Student: The target site has an arginine on a strand, next to a helix rich in alanine and glycine. What suits such a surface? The protein is a putative quinol monooxygenase from Altererythrobacter.

Its sequence is: MIIVMGYIGLPAAEQDKAMEAISALVSATRQEVGCISYSFARDLLDPDIVRISEEWASEDALKAHGQQPHMAEFGKVAATLGITARALNRYVAGDGVPI

The starting 85-residue minibinder is: QKELLKKANNLFAFYFGLADFPEEYFTEELQKKFMMAFAEAFMAFYQVETEEEFEEVKEEFSSYMSELIDEVLENMEEREKEALQ

The two are predicted to dock like this:
């Protein structure tokens, strides 16, 4: 399993403009083969941070995700936003165990 | 100036995903245009000293990149139509 975790800096004022594009990206991504979970979330203590969490069944699934039309469409919109930071990492993980 | 270059690098990261698209859609001609646009934008951003200059370069680069992305998406759409016939 592959976990992707991190954040983007997106000023709170820009987030309303981005909401439709984020919704389209997340909705389409959740339909992809091998997508276990995919979420954008506002940071409760820093309103200019959007947290990103993803779970993928395999490296191949994550690679295929990068080639989807909805990823290219989001890229066009993201370029019009005032993104201030981007920090994302991928991790190889075993199956999740409830805690 | 360092802060403005950091903003430019963040902008570039959102476009790097196109490099992974299949050559059926992201043709050799489009790949050349993509690489040339990046090189020109990098040189322009390197010379930027103000937020106003940054926004001008960003707007020009983003507009051109949007055109290239639209061509990739059109190629994908046409392939889908052919498969349905």
């Amino acid at each position: 399993m592959i976990i992707v975790m991190g954040y983007i800096g997106l000023p709170a004022a820009e987030q309303d403009k981005a909401m439709e594009a984020i919704s389209a990206l997340v909705s389409a991504t959740r339909q992809e083969v091998g997508c276990i979970s995919y979420s954008f979330a506002r940071d409760l203590l820093d309103p200019d941070i959007v947290r990103i969490s993803e779970e993928w069944a395999s490296e191949d699934a994550l690679k295929a995700h990068g080639q989807q039309p909805h990823m290219a469409e989001f890229g066009k919109v993201a370029a019009t936003l005032g993104i201030t930071a981007r920090a994302l990492n991928r991790y190889v993980a075993g199956d999740g165990v409830p805690i | 100036q360092k802060e403005l270059l950091k903003k430019a690098n963040n902008l570039f990261a959102f476009y790097f995903g196109l490099a992974d698209f299949p050559e059926e859609y992201f043709t050799e001609e489009l790949q050349k245009k993509f690489m040339m646009a990046f090189a020109e934008a990098f040189m322009a951003f390197y010379q930027v000293e103000t937020e106003e200059e940054f926004e001008e370069v960003k707007e020009e680069f983003s507009s051109y990149m949007s055109e290239l992305i639209d061509e990739v998406l059109e190629n994908m759409e046409e392939r889908e139509k052919e498969a349905l016939q």

Tutor: We can follow the binder's mutations, comparing each design with the template, the best design so far. All structures and binding effects here are model predictions, and experiments might show otherwise.

Student: What does Ala13Leu/Leu18Arg/Asp70Ala do?

Tutor: It is predicted to impair binding. These mutations add bulk and positive charge to the binder's first helix and remove an acid from its third. Neither this design nor the start has a reliable placement on the target, so contacts cannot explain the difference.

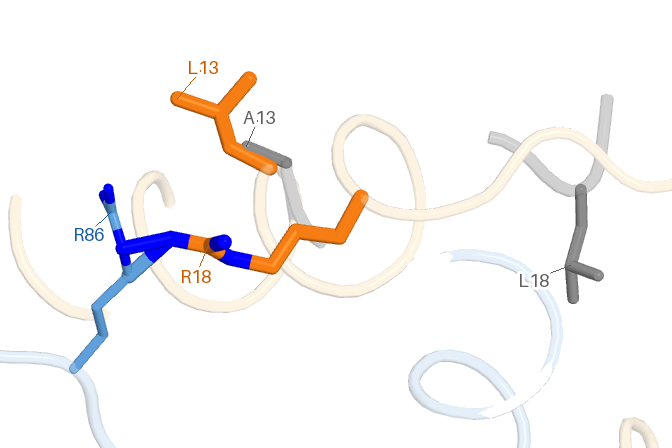
Ala13Leu and Leu18Arg near target Arg86, with the old binder overlaid on the new pose; old side chains are gray, new ones orange and target residues blue. These views use one predicted model apiece and draw its polar contacts as dashes; the discussion ignores those that don't recur across predictions.

Student: And Ser62Val/Ile69Leu, in the third helix?

Tutor: That is a poorer predicted binder than the start. It trades a hydroxyl for a hydrophobic group and shifts a side-chain branch, but its position remains too uncertain to say why it suffers.

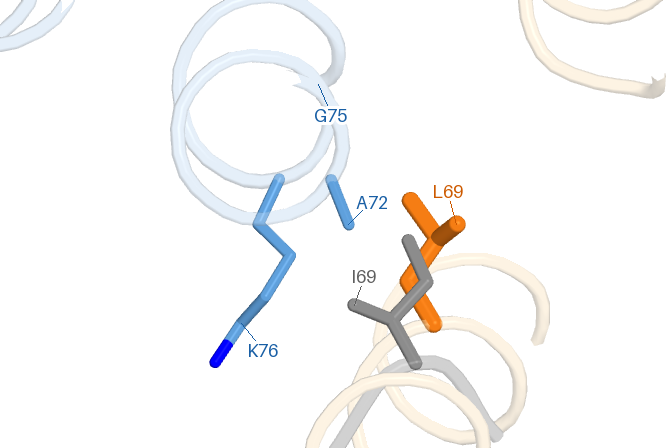
Ile69Leu with target Ala72, Gly75 and Lys76.

Student: How about Leu11Gln/Lys58Leu?

Tutor: Predicted binding is again impaired. The first helix gains a polar group and the third loses a charge, with no dependable interface to interpret. The start remains the template.

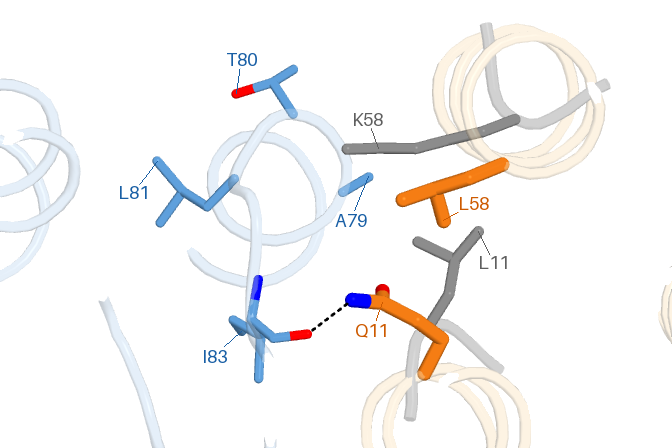
Leu11Gln and Lys58Leu with target Ala79, Thr80, Leu81 and Ile83.

Student: What about Pro22Gln/Lys58Arg/Ser66Ile?

Tutor: This is predicted to improve binding, and it becomes the template. The binder now settles into a defined position. Its Gln22, in the first helix, hydrogen-bonds to the backbone of target Gly66 and touches target Ala72. From the third helix, Arg58 bonds to the backbone of target Ala79, while Ile66 lies against target Lys76 and Ala79. Removing proline may steady the helix, and isoleucine offers more nonpolar surface than serine, but the three share the credit.

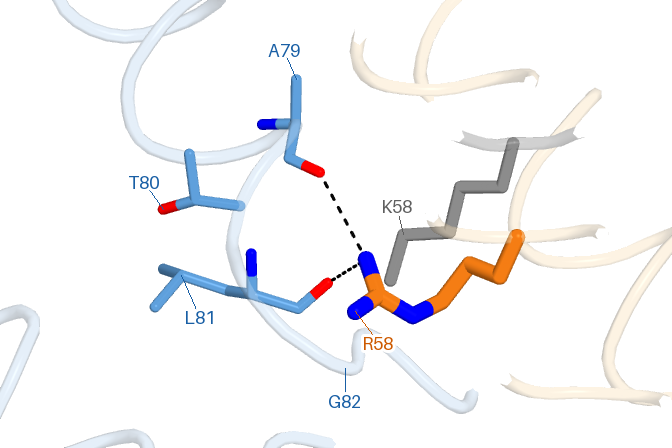
Lys58Arg with target Ala79, Thr80, Leu81 and Gly82.

Student: What happens with Ile69Tyr alone?

Tutor: Predicted binding is essentially unchanged, so the template stays. Binder Ile69 covers target Ala72, Gly75 and Lys76, and tyrosine keeps Ala72 and Lys76 but leaves Gly75. Elsewhere, binder Leu18 reaches target Met71 and binder Met76 reaches target Ala72. The ring seems to fit without a net advantage.

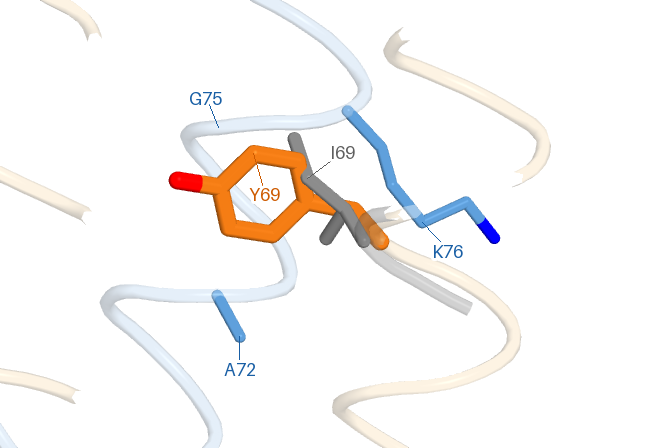
Ile69Tyr with target Ala72, Gly75 and Lys76.

Student: And Ile69Trp/Asp70Ala/Leu73Asp?

Tutor: A far poorer predicted binder, with no reliable placement. In the template, binder Asp70 forms a salt bridge with target Lys76, and binder Leu73 rests on target Pro69, Ala72 and Glu73. Alanine cannot make that bridge, aspartate brings a negative charge near the glutamate, and tryptophan may be too bulky for Ile69's place. Any of these could contribute.

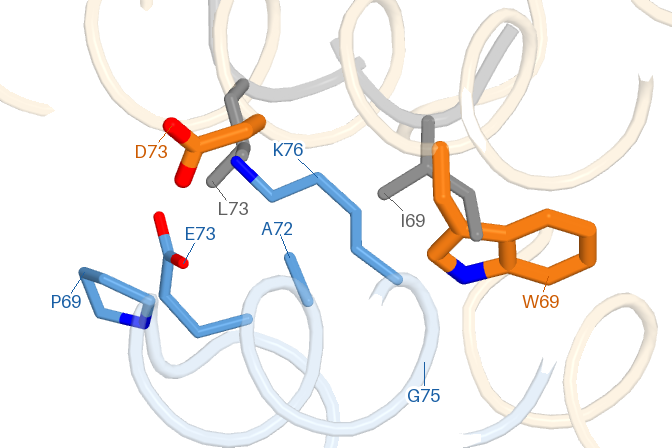
Leu73Asp and Ile69Trp with target Pro69, Ala72, Glu73, Gly75 and Lys76.

Student: What does Gly17Ala/Met76Leu give?

Tutor: It is predicted to impair binding and is set aside. Binder Gly17 has no lasting contact, while binder Met76 lies against target Gln68 and Pro69. After the mutations, the placement is uncertain. Branched leucine might fit there less well than flexible methionine, but the two effects cannot be separated.

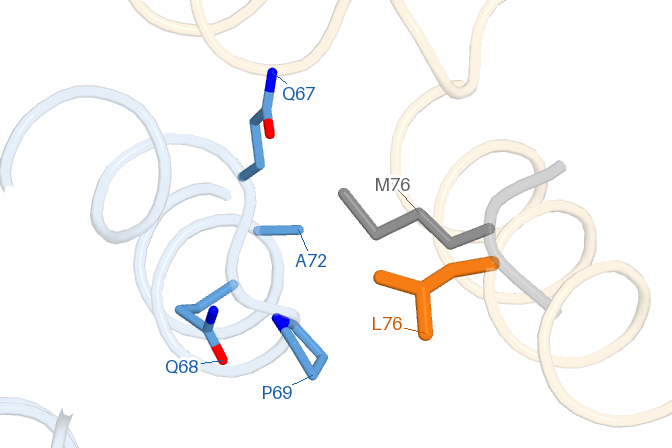
Met76Leu with target Gln67, Gln68, Pro69 and Ala72.

Student: And Ala13Ser?

Tutor: Predicted binding stays about level, and the template keeps alanine. Either side chain only grazes target Arg86, so the added hydroxyl apparently has little to do.

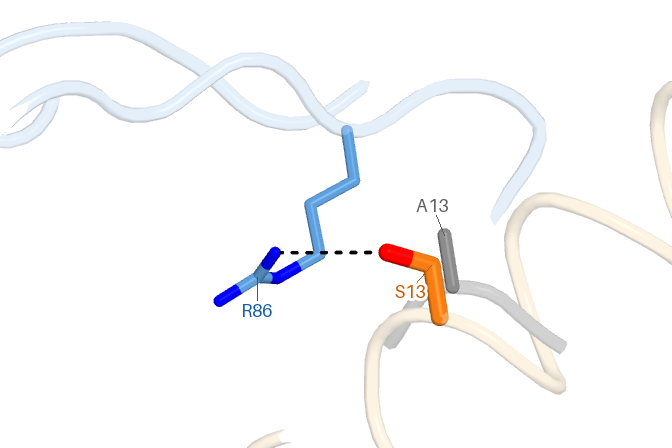
Ala13Ser with target Arg86.

Student: How does Phe21Ser/Ile66Val fare?

Tutor: It is a better predicted binder and the new template. In the binder's first helix, Ser21 touches target Gly66 just as phenylalanine does. Binder Val66 keeps target Lys76 but loses Ala79. The contacts don't explain the gain, though a small polar residue may sit more easily against the exposed backbone of a glycine.

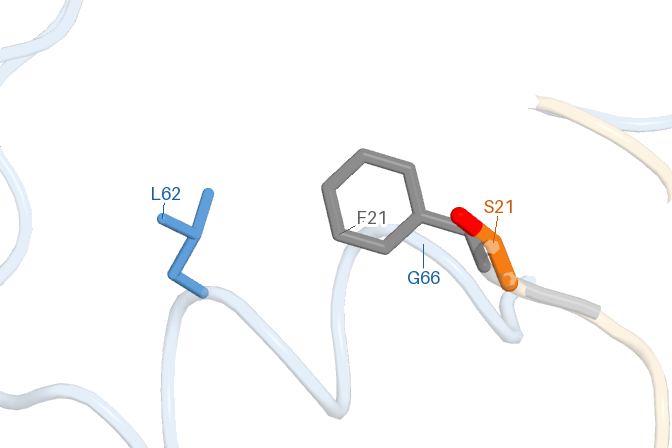
Phe21Ser with target Leu62 and Gly66.

Student: What about Phe14Met/Tyr15Lys?

Tutor: Predicted binding is severely impaired. In the template, binder Phe14 lies across target Gly75, Ala78 and Arg86, while binder Tyr15 touches target Ala79 and hydrogen-bonds to its backbone. With both rings replaced by flexible chains, no dependable pose remains. Flat rings probably suit this patch of small residues, although either mutation could be responsible.

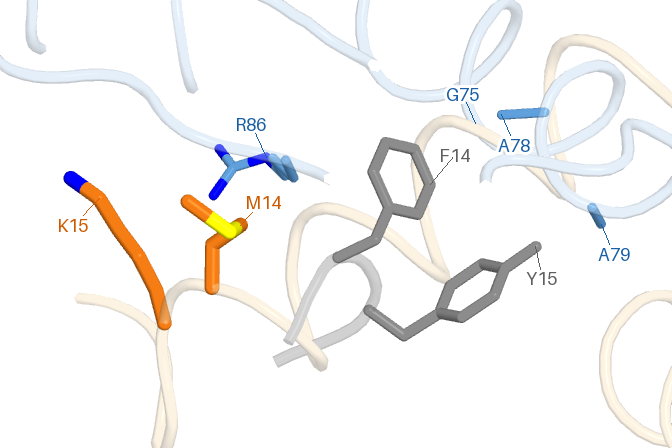
Phe14Met and Tyr15Lys overlaid on the earlier design's pose, with target Gly75, Ala78, Ala79 and Arg86.

Student: And Tyr15His/Ile69Tyr/Met76Gln?

Tutor: The trio is predicted to improve binding and is carried forward. Binder His15 gives up tyrosine's hydrogen bond but covers target Ala78 as well as Ala79, which suggests that bond is dispensable. Binder Tyr69 meets target Gly75 and Lys76, losing Ala72, and binder Gln76 keeps target Pro69, losing Gln68. The interface also spreads: binder Phe14, Tyr25 and Arg58 reach target Ile83, Gln67 and Gly82, respectively. Since Ile69Tyr alone is neutral in the earlier template, the gain may come from its companions or the combination.

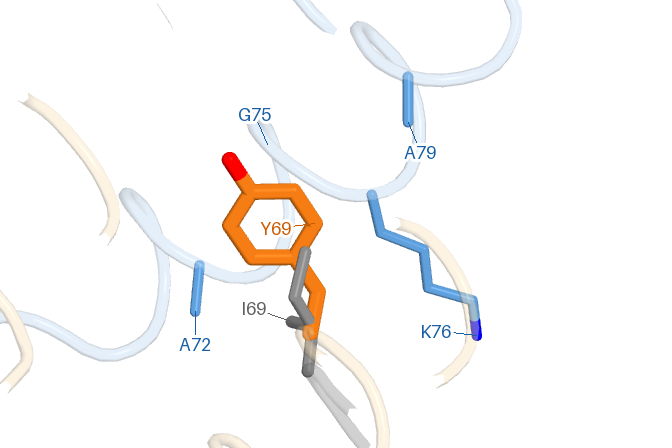
Ile69Tyr with target Ala72, Gly75, Lys76 and Ala79.

Student: What does Asn10Ala do?

Tutor: It yields a better predicted binder, which becomes the template. Binder Asn10 hydrogen-bonds to the backbone of target Thr84 and touches Ala85, whereas alanine simply nestles against both strand residues. Binder Tyr69 regains target Ala72, and binder Gln76 bonds to the backbone of target Gln67. Meanwhile binder Arg58 slips off target Gly82, and binder Val66 off target Lys76. Alanine's small size and preference for helices may outweigh the lost bond.

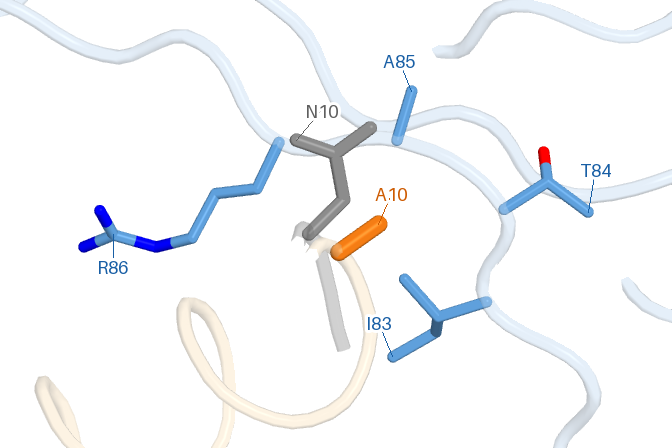
Asn10Ala with target Ile83, Thr84, Ala85 and Arg86.

Student: And Gly17Asp?

Tutor: This mutation is predicted to improve binding, and it is kept. Where glycine has no stable partner, binder Asp17 lies against target Arg86 and forms a salt bridge with it. Binder Ala10 loses touch with target Thr84, but the charge pairing plausibly more than compensates.

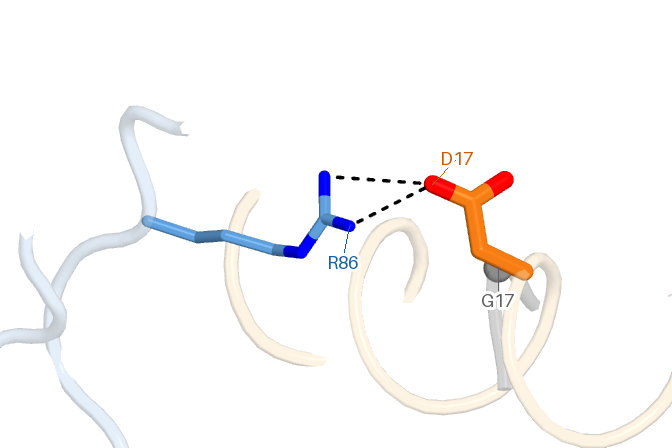
Gly17Asp with target Arg86.

Student: What comes of Val66His/Tyr69Leu/Val72Ala?

Tutor: A much poorer predicted binder, whose placement is no longer reliable. In the template, binder Tyr69 spans target Ala72, Gly75 and Lys76. Binder Val66 only brushes target Lys76, Ala79 and Thr80, and binder Val72 brushes target Ala72. Losing the ring may matter, yet isoleucine serves at that position in earlier templates. Leucine's different shape, a bulky polar histidine or weaker support from alanine could each play a part.

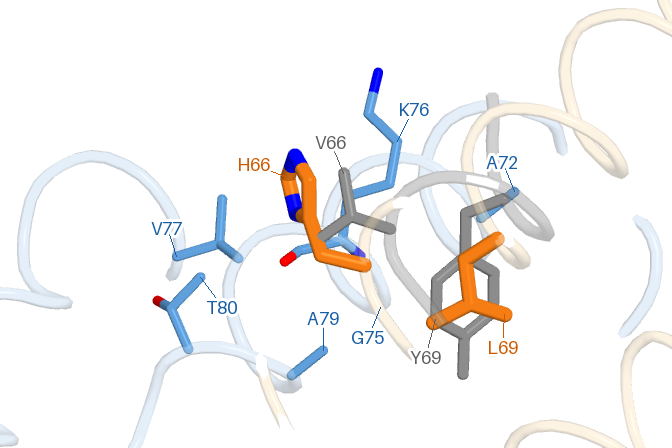
Tyr69Leu and Val66His with target Ala72, Gly75, Lys76, Val77, Ala79 and Thr80.

Student: How about Ser62Gly/Val66Ile?

Tutor: Predicted binding improves, making this the template. Binder Ser62 hydrogen-bonds to the backbone of target Ala79, which glycine only skims. However, binder Ile66 makes fuller contact with target Lys76 and Ala79 than valine does. Binder Arg58 also bonds to the backbone of target Leu81 and returns to Gly82. Perhaps glycine makes room while isoleucine fills a gap, though neither is tested alone.

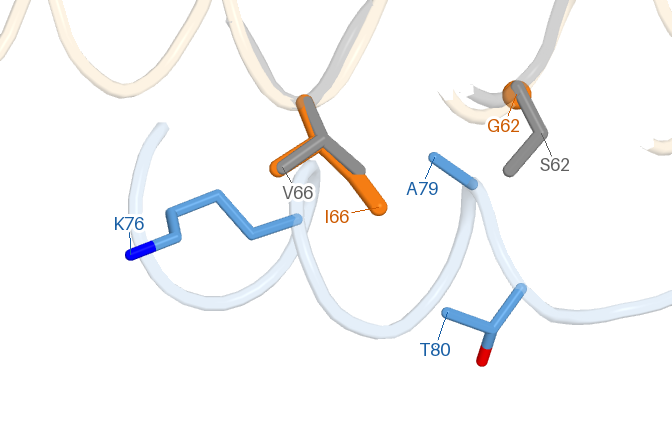
Val66Ile and Ser62Gly with target Lys76, Ala79 and Thr80.

Student: And Phe14Leu/Asp17Gly?

Tutor: That pair is predicted to impair binding greatly, and the pose becomes uncertain. The template's Phe14 sits among target Phe74, Ala78, Ile83 and Arg86, and its Asp17 pairs with that arginine. Glycine removes the salt bridge, but earlier templates hold their position with Gly17. That points toward the lost ring, or both losses together.

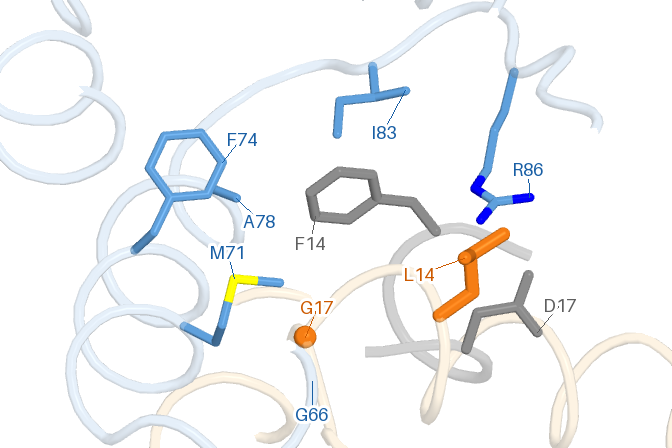
Phe14Leu and Asp17Gly overlaid on the earlier design's pose, with target Phe74, Ala78, Ile83 and Arg86.

Student: Which design is best overall?

Tutor: The template that gains Ser62Gly/Val66Ile. It is a far better predicted binder than the start, with a confidently modelled interface.

Its sequence is: QKELLKKANALFAFHFDLADSQEEYFTEELQKKFMMAFAEAFMAFYQVETEEEFEEVREEFGSYMIELYDEVLENQEEREKEALQ

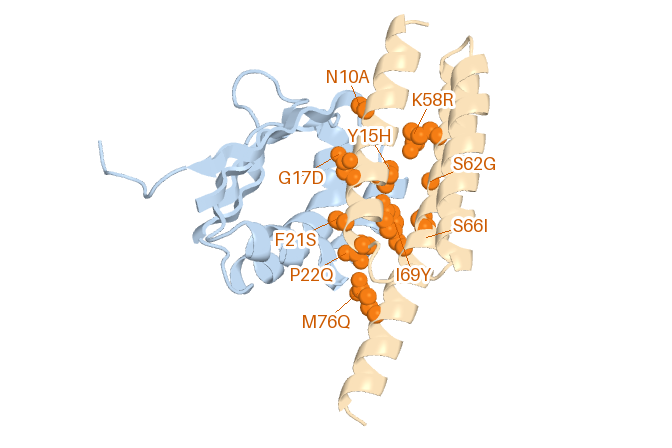
The whole final complex, with the target pale blue, the binder pale orange and side chains that differ from the start as orange spheres.

Student: So what does this target want from a binder?

Tutor: The predictions favor two helices lying along the target's helix and neighboring strand. On the binder's first helix, they favor Phe14 in the hydrophobic patch beside target Arg86, Asp17 to pair with that arginine, a small Ala10 against the strand, and a ring such as His15 over target Ala78 and Ala79.

On the third helix, they favor Ile66, Tyr69 and Leu73 covering the target helix, with Asp70 pairing with target Lys76. At the edges, binder Ser21, Gln22, Arg58 and Gln76 offer hydrogen bonds to the target's backbone.

The combinations to avoid replace the rings at binder positions 14 and 15 with nonaromatic chains, put an acid at 73 while removing the one at 70, or pair histidine at 66 with leucine at 69. Those warnings come from grouped mutations, so the evidence for individual residues is clearest for Ala10 and Asp17, each predicted to improve binding as a single mutation.